Side-chain swaps in a minibinder against an O-methyltransferase

The target was an O-methyltransferase from leotiomyceta, or possibly one domain of it: MRDKFIALDQDKCHFIYQLCFATGAKTIVEAGTSYGVSTIYLALAVASNIATFGGVGKVIGTEHEPGKAAQARRYWEECGSSIGDVIELREGDLLETLRHDLGTIDMLLLDIWAPLALPVLKLVQPAMRSGAVVITDNTSGASARYKDLLGYLRAPDSGFRNLTLPYSKGLEMSVYLPNQTQ

The starting binder had 63 residues: MSFGEMLKEIIKEYRENDLSDEELKEFIRKILKKYNVGLDELEFKVEFMALYIQVKQEFEEEN

This is the structural model for those sequences.
């Protein structure tokens, strides 16, 4: 599986940072960590939320290439312990590494090969709390490749409320509200 | 100045002046201090690293 360079644009990173801060998100799954750019913004927000509201939290990153994972860890070390200490990078196949020990997920960032997005969402969804947010990059630019994910998210009984944000190539925000009678 | 504009300026400087890694980092700090008022220390480190990573990835992708 070979992907083009797909790092999340800085304006999208700033939005996700603000969203994490505004929602008080503490436990985040990042599907597609790569060299760790979006990861440091998420970690900044998690660290801020822990400092402000107490409790525990982490950013669960994913990367299967050992070289990228090693380099990402070096970049985060340069950011300092306030950032690095809240990141848990899971190396390997994310369909295996995300099977366990997620706790309660506040946010899921999907920034991976588009055909894997729905499988990853289905894997993480049981751990997502009511009000959790899924962010998916490039949903307008790659809408055909996201057909299965978007079809699932937009189905009437999915439990998701969706908004396509007008960033370059699209950014989909999906709020998980599965059942109000629970 | 937008991050995209800063990124292009940093890549141009890096390429044209054959900057060492440390010289690149200093230039990024200079650009951030000039155009991003109000960042606290941790926010500055995050924005710095985001630009640095993007420059290294973009430069390697081009070459």
């Amino acid at each position: 599986m070979r992907d083009k360079f797909i790092a999340l644009d800085q304006d999208k990173c700033h939005f996700i940072y603000q969203l994490c801060f505004a929602t008080g998100a503490k436990t985040i799954v990042e599907a597609g960590t790569s060299y760790g750019v979006s990861t440091i913004y998420l970690a900044l927000a998690v660290a801020s939320n822990i400092a402000t509201f107490g409790g525990v939290g982490k950013v669960i990153g994913t990367e299967h290439e050992p070289g990228k994972a090693a380099q990402a860890r070096r970049y985060w070390e340069e950011c300092g312990s306030s950032i690095g200490d809240v990141i848990e990078l899971r190396e390997g196949d994310l369909l295996e590494t995300l099977r366990h020990d997620l706790g309660t997920i506040d946010m899921l960032l999907l920034d991976i090969w588009a055909p894997l997005a729905l499988p990853v969402l289905k894997l993480v969804q049981p751990a997502m709390r009511s009000g959790a947010v899924v962010i998916t990059d490039n949903t307008s630019g790659a809408s055909a490749r996201y057909k299965d994910l978007l079809g699932y998210l937009r189905a009437p009984d999915s439990g998701f409320r969706n908004l396509t944000l007008p960033y370059s190539k699209g950014l989909e925000m999906s709020v998980y509200l599965p059942n109000q009678t629970q | 100045m937008s991050f995209g504009e800063m990124l292009k300026e940093i890549i141009k400087e890096y390429r044209e002046n054959d900057l060492s890694d440390e010289e690149l980092k200093e230039f990024i700090r200079k650009i951030l201090k000039k155009y991003n008022v109000g960042l606290d220390e941790l926010e500055f480190k995050v924005e710095f690293m985001a630009l640095y990573i993007q420059v290294k990835q973009e430069f390697e992708e081009e070459n």

The site combined hydrophobic and aromatic target residues (Val37, Ile40, Tyr41, Leu44, Tyr75, Ile83), polar Gln10 and His14, and loops carrying Phe5 and Tyr35. The binder laid its third helix across this surface, with Phe3 reaching in from its first. All structures and binding effects here, however plausible, were computed rather than measured. The starting design served as the first running best.

Phe3Gln/Val46Trp left the binder's predicted hold on the target looser. Phe3 had rested against target Gln10 and His14, whereas Gln3 kept only Gln10. The bulky Trp46 reached His14 but gave up target Ile83, and binder Leu42 parted from Ser82 and Ile83. Either swap could have been responsible, and both were dropped.

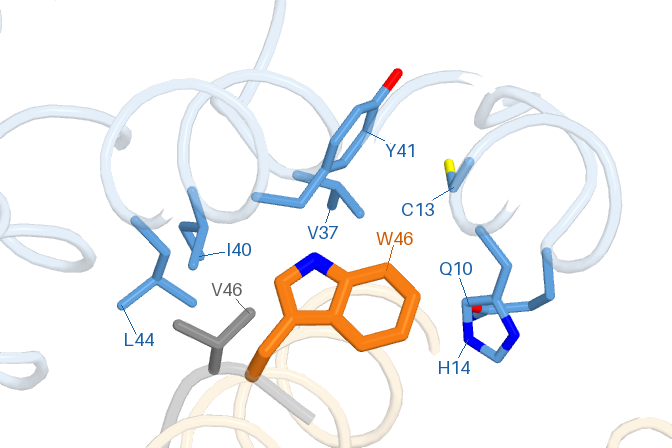
Val46Trp, with the old side chain gray, the new one orange, and target residues including His14, Ile40, Tyr41 and Leu44 blue. Here and below, any dashes link polar atoms that lie close in one sampled model; the text goes by what most predictions agree on, which may be fewer bonds.

Modeled next was Leu7Asp/Glu47Phe/Gln57His, which appeared to enhance binding. Asp7 met target Gln10, where leucine had found no lasting partner. Phe47 traded the glutamate's hydrogen bonds to target His14 and Tyr41 for a place against Tyr17 and Tyr41. His57 left target Phe5, kept Tyr35 and hydrogen-bonded to Tyr75. Rings plausibly suited this tyrosine-rich surface, though no swap could be credited alone. This mutant became the running best.

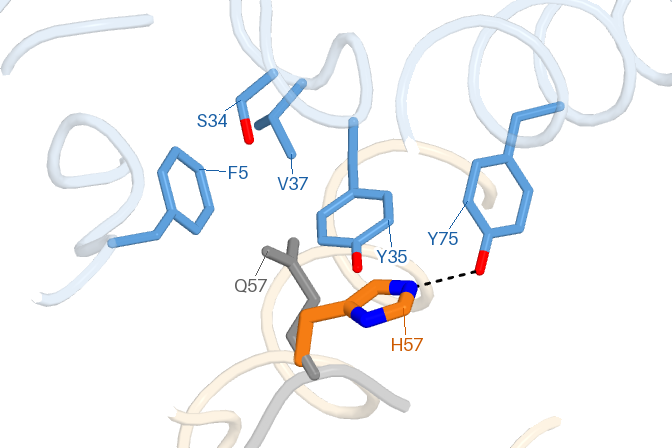
Gln57His beside target Phe5, Tyr35, Val37 and Tyr75.

The modeled complex suggested that Asp40Ser/Asn63Gln did not appreciably change binding. Both positions lay in binder loops. Residue 40 had no stable target contact in either form, and residue 63 lost only a glancing touch with target Arg2. The running best stood.

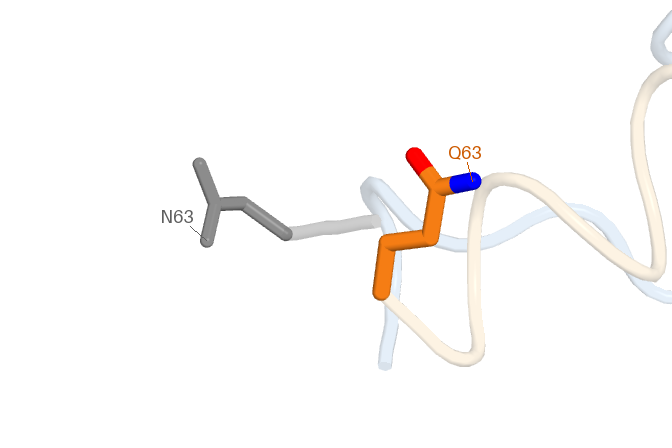
Asn63Gln, with the old binder laid onto the new pose and no target residue near enough to draw.

Asp7Leu/Glu43Met/Glu60Arg in the binder weakened predicted binding and was set aside. Leu7 let go of target Gln10, Met43 lay against target Tyr17 without the former hydrogen bond, and Arg60 only grazed target Tyr35, to which Glu60 had been hydrogen-bonded. The whole binder also shifted, so the cost could not be assigned to any one contact.

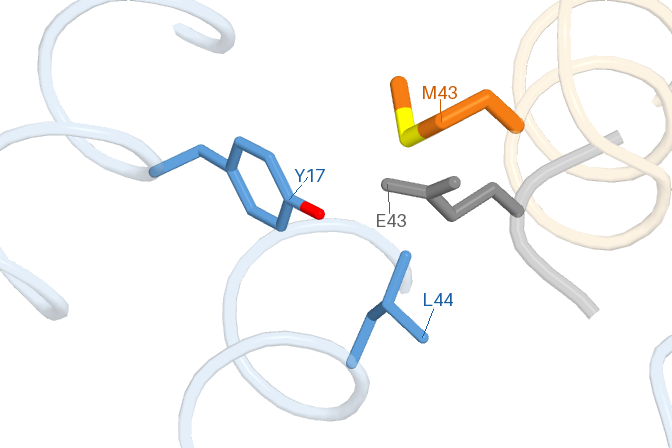
Glu43Met beside target Tyr17 and Leu44.

Val46Trp/Asn63Val left the computed hold about as it was. This time Trp46 kept the valine's target partners, Ile40, Leu44 and Ile83, added Trp76 and Cys79, and hydrogen-bonded to the Cys79 backbone. Val63 stayed clear of the target. Tryptophan thus seemed tolerable in this background, but its extra contacts brought no evident gain, and neither swap was kept.

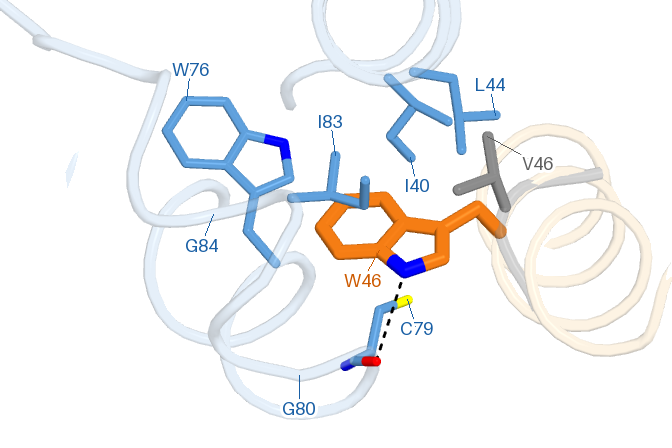
Val46Trp among target Ile40, Leu44, Trp76, Cys79 and Ile83.

When Lys45Trp/Ala50Val was modeled, it appeared to impair binding severely. Lys45 had only brushed target Cys79, while Trp45 packed against Glu78 and Cys79 and hydrogen-bonded to their backbone. Val50 added target Val37 to the alanine's Ile40 and Tyr41. However, binder Leu42, Glu43 and Met49 lost target Ile83, Leu44 and Ile40, respectively. The added bulk may have unseated the helix, and the mutant was discarded.

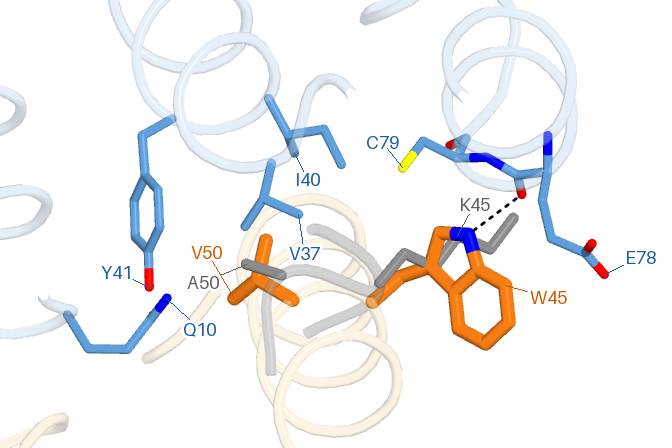
Lys45Trp/Ala50Val with target Val37, Ile40, Tyr41, Glu78 and Cys79.

The modeled complex indicated that Glu43Asp/Lys45Arg loosened binding. Aspartate, one carbon shorter than glutamate, lost the hydrogen bond to target Tyr17 and scarcely reached Leu44. Arg45 gained a hydrogen bond to the backbone of target Cys79, but binder Met49 again came away from Ile40. The running best was retained.

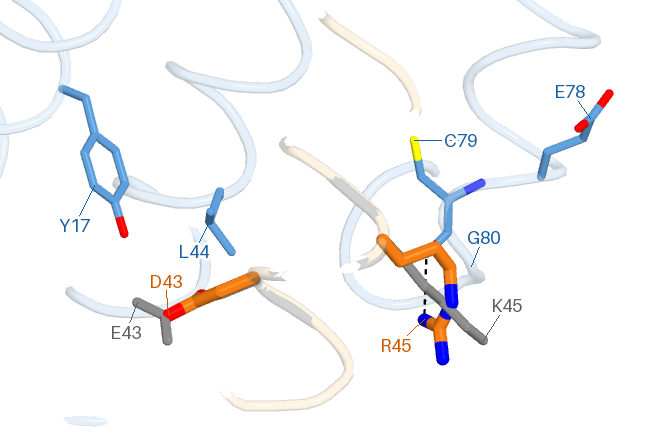
Glu43Asp/Lys45Arg with target Tyr17, Leu44, Glu78 and Cys79.

Glu43Ser/Glu62Asp left predicted binding essentially as it was, and was not adopted. Ser43 also gave up the bond to target Tyr17, while Asp62 lost packing against target Lys4 and a salt bridge to Lys68. These contacts therefore seemed dispensable, and loss of the Tyr17 bond alone was unlikely to explain the earlier Met43 and Asp43 mutants.

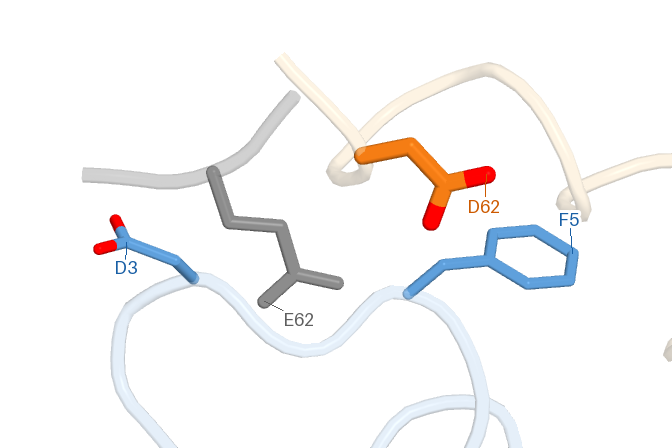
Glu62Asp near target Asp3 and Phe5, with the old binder laid onto the new pose.

Ala50Gly/Leu51Ile made the predicted hold tighter. Both positions actually touched less: Gly50 only skimmed target Ile40 and Tyr41, and Ile51 eased off Gln10. Elsewhere, binder Asp7 gained hydrogen bonds to target Gln10 and His14, and binder Gln54 to the Leu8 backbone, although Phe47 left target Tyr17 and Tyr41. Glycine usually costs helix stability, but here the room it freed may have let neighboring groups settle. This became the running best.

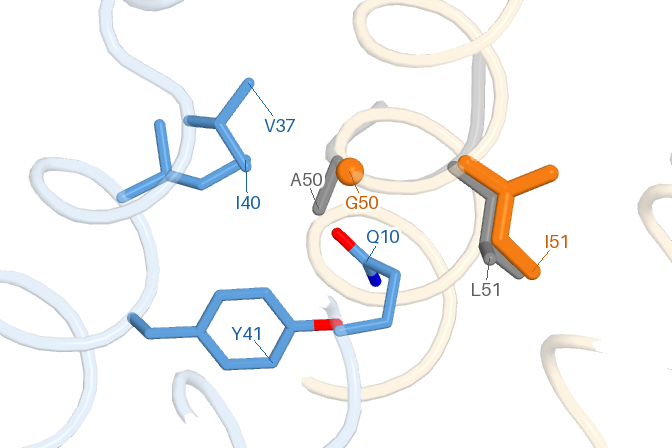
Ala50Gly/Leu51Ile facing target Gln10, Val37, Ile40 and Tyr41.

Next came Phe3Tyr/Asp7Tyr, which appeared in the model to enhance binding. Tyr3 covered target Gln10 as well as His14, and Tyr7 stayed against Gln10 without the aspartate's hydrogen bonds. Binder Phe47 regained target Tyr17 and Tyr41, and Gln54 moved its packing from target Gln10 to Ala7. Broader aromatic packing may have outweighed the lost bonds. Both swaps joined the running best.

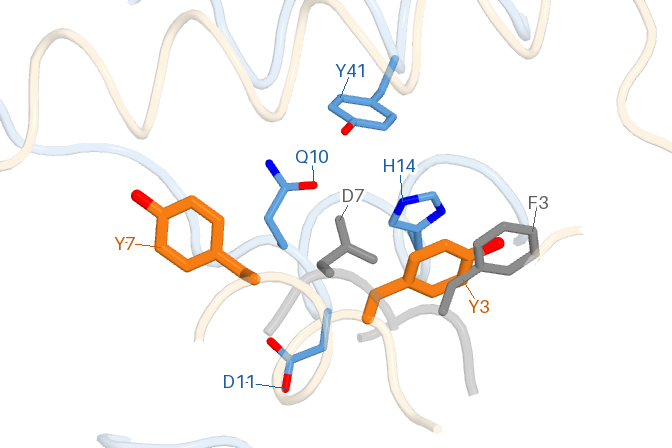
Phe3Tyr/Asp7Tyr beside target Gln10, Asp11, His14 and Tyr41.

The computed complex suggested that Tyr7Asp/Ile10Val/Val37Pro loosened binding. Asp7 still met target Gln10, and binder positions 10 and 37 had no persistent target partners before or after. The contacts did not explain the decline, though a smaller surface at position 7 or changes within the binder's fold could have contributed. None of the swaps was kept.

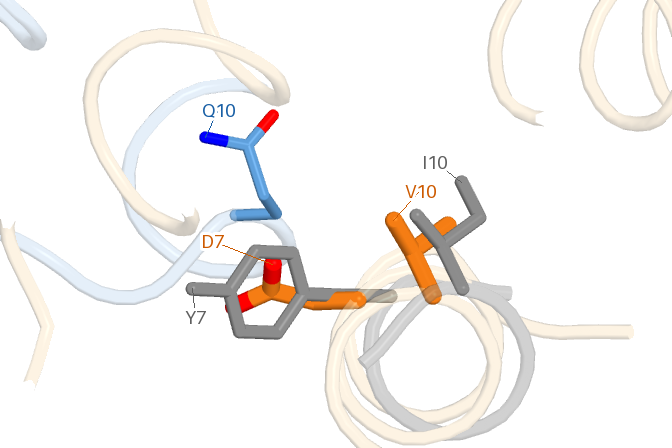
Tyr7Asp/Ile10Val in the binder, shown with target Gln10.

Ser2Thr/Glu61Asp in the binder weakened modeled binding and was dropped. Loop residue 2 remained off the interface, while Asp61 kept target Lys4 and added both packing and a backbone hydrogen bond with Phe5. These contacts offered no reason for the loss.

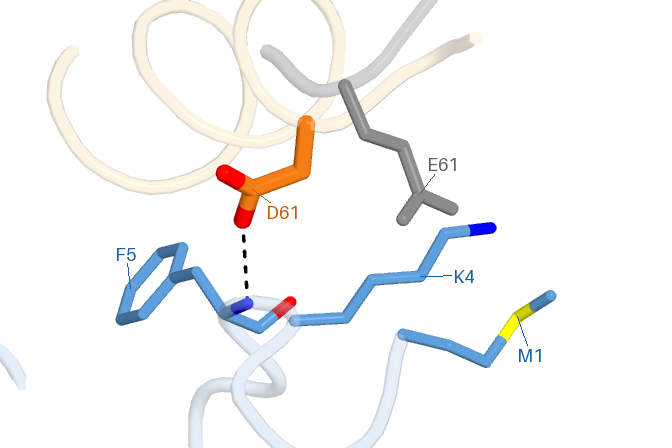
Glu61Asp near target Met1, Lys4 and Phe5.

Asp21Glu/Val37Pro/Glu61Asp left the expected hold much the same. Binder residues 21, in the second helix, and 37, in a loop, did not engage the target, and Asp61 lay against target Lys4 as glutamate had. Pro37 and Asp61 thus looked tolerable, shifting suspicion toward their earlier companion swaps. The running best was unchanged.

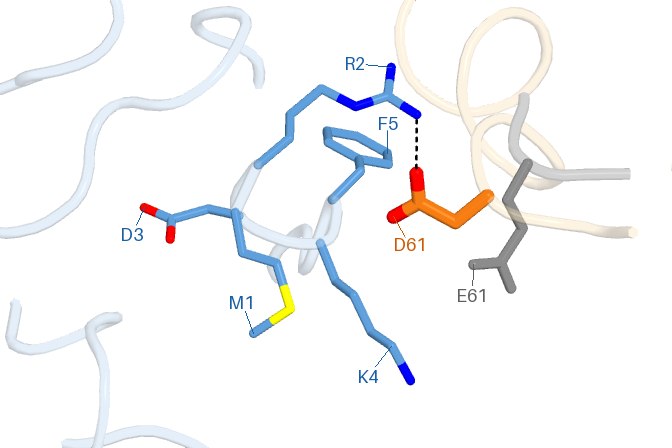
Glu61Asp alongside target Met1, Arg2, Asp3, Lys4 and Phe5.

Once modeled, Tyr52Phe/Glu61Asp appeared to impair binding greatly. Without the hydroxyl, Phe52 packed against target Tyr75, which tyrosine had only grazed, while Asp61 hardly reached Lys4. Binder Tyr7 gained target Asp11 and a hydrogen bond to Tyr41, but Leu42 lost target Ile83, and Phe47 lost His14 and Tyr17. Those distant losses may have dominated. The mutant was discarded.

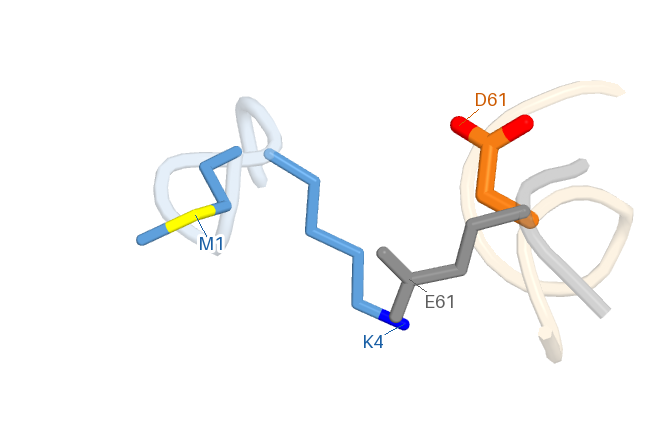
Glu61Asp near target Met1 and Lys4.

The modeled complex suggested that Glu58Gln/Glu61Asp loosened binding sharply. Residue 58 lost its charge but still just brushed target Phe5, and Asp61 kept target Lys4 while bonding to the Phe5 backbone. Again binder Leu42 lost Ile83, and Phe47 lost His14 and Tyr17, hinting at a similar disturbance along the helix whose cause the local contacts did not reveal. Neither swap was carried forward.

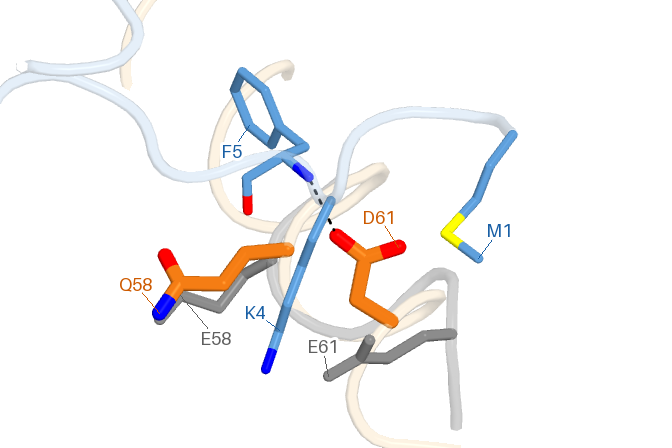
Glu58Gln/Glu61Asp with target Met1, Lys4 and Phe5.

The best design overall carried Phe3Tyr/Leu7Tyr/Glu47Phe/Ala50Gly/Leu51Ile/Gln57His and was predicted, with a confidently modeled interface, to bind far better than the start: MSYGEMYKEIIKEYRENDLSDEELKEFIRKILKKYNVGLDELEFKVFFMGIYIQVKHEFEEEN

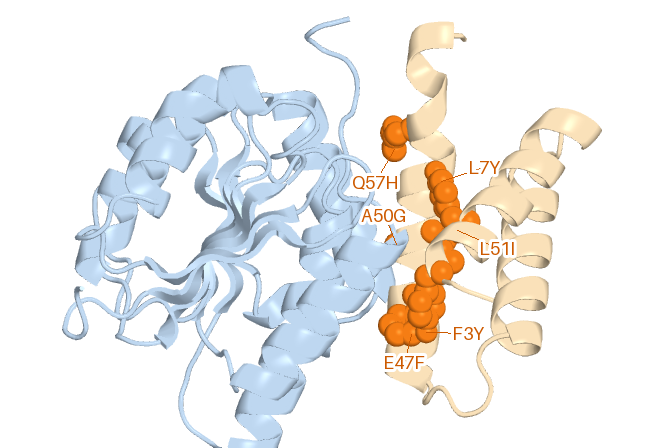
The final complex, with the target pale blue, the binder pale orange and side chains differing from the start as orange spheres.

The predictions favored a binder helix with a hydrophobic face: Leu42 and Val46 against target Leu44 and Ile83, Met49 against Tyr75 and Cys79, and Ile53 against Tyr35, Val37 and Tyr75. Around that face they favored rings, with binder Phe47 on target His14, Tyr17 and Tyr41, His57 hydrogen-bonded to Tyr75, and tyrosines at positions 3 and 7 over Gln10. Polar binder residues Glu43, Gln54 and Glu60 supplied hydrogen bonds to target Tyr17, Gln10 and Tyr35, respectively, though serine seemed acceptable at 43.

Since swaps always came in groups, the preferences at single positions remained inferences. The predictions leaned toward a minimal residue at binder position 50 alongside Ile51, and toward keeping Tyr52 and Glu58. They leaned against larger side chains at 45 and 50 and showed no benefit from tryptophan at 46. Every mutant that separated binder Leu42 from target Ile83 fared worse, so the main thing to avoid was a new local contact gained at the expense of packing along the rest of the helix.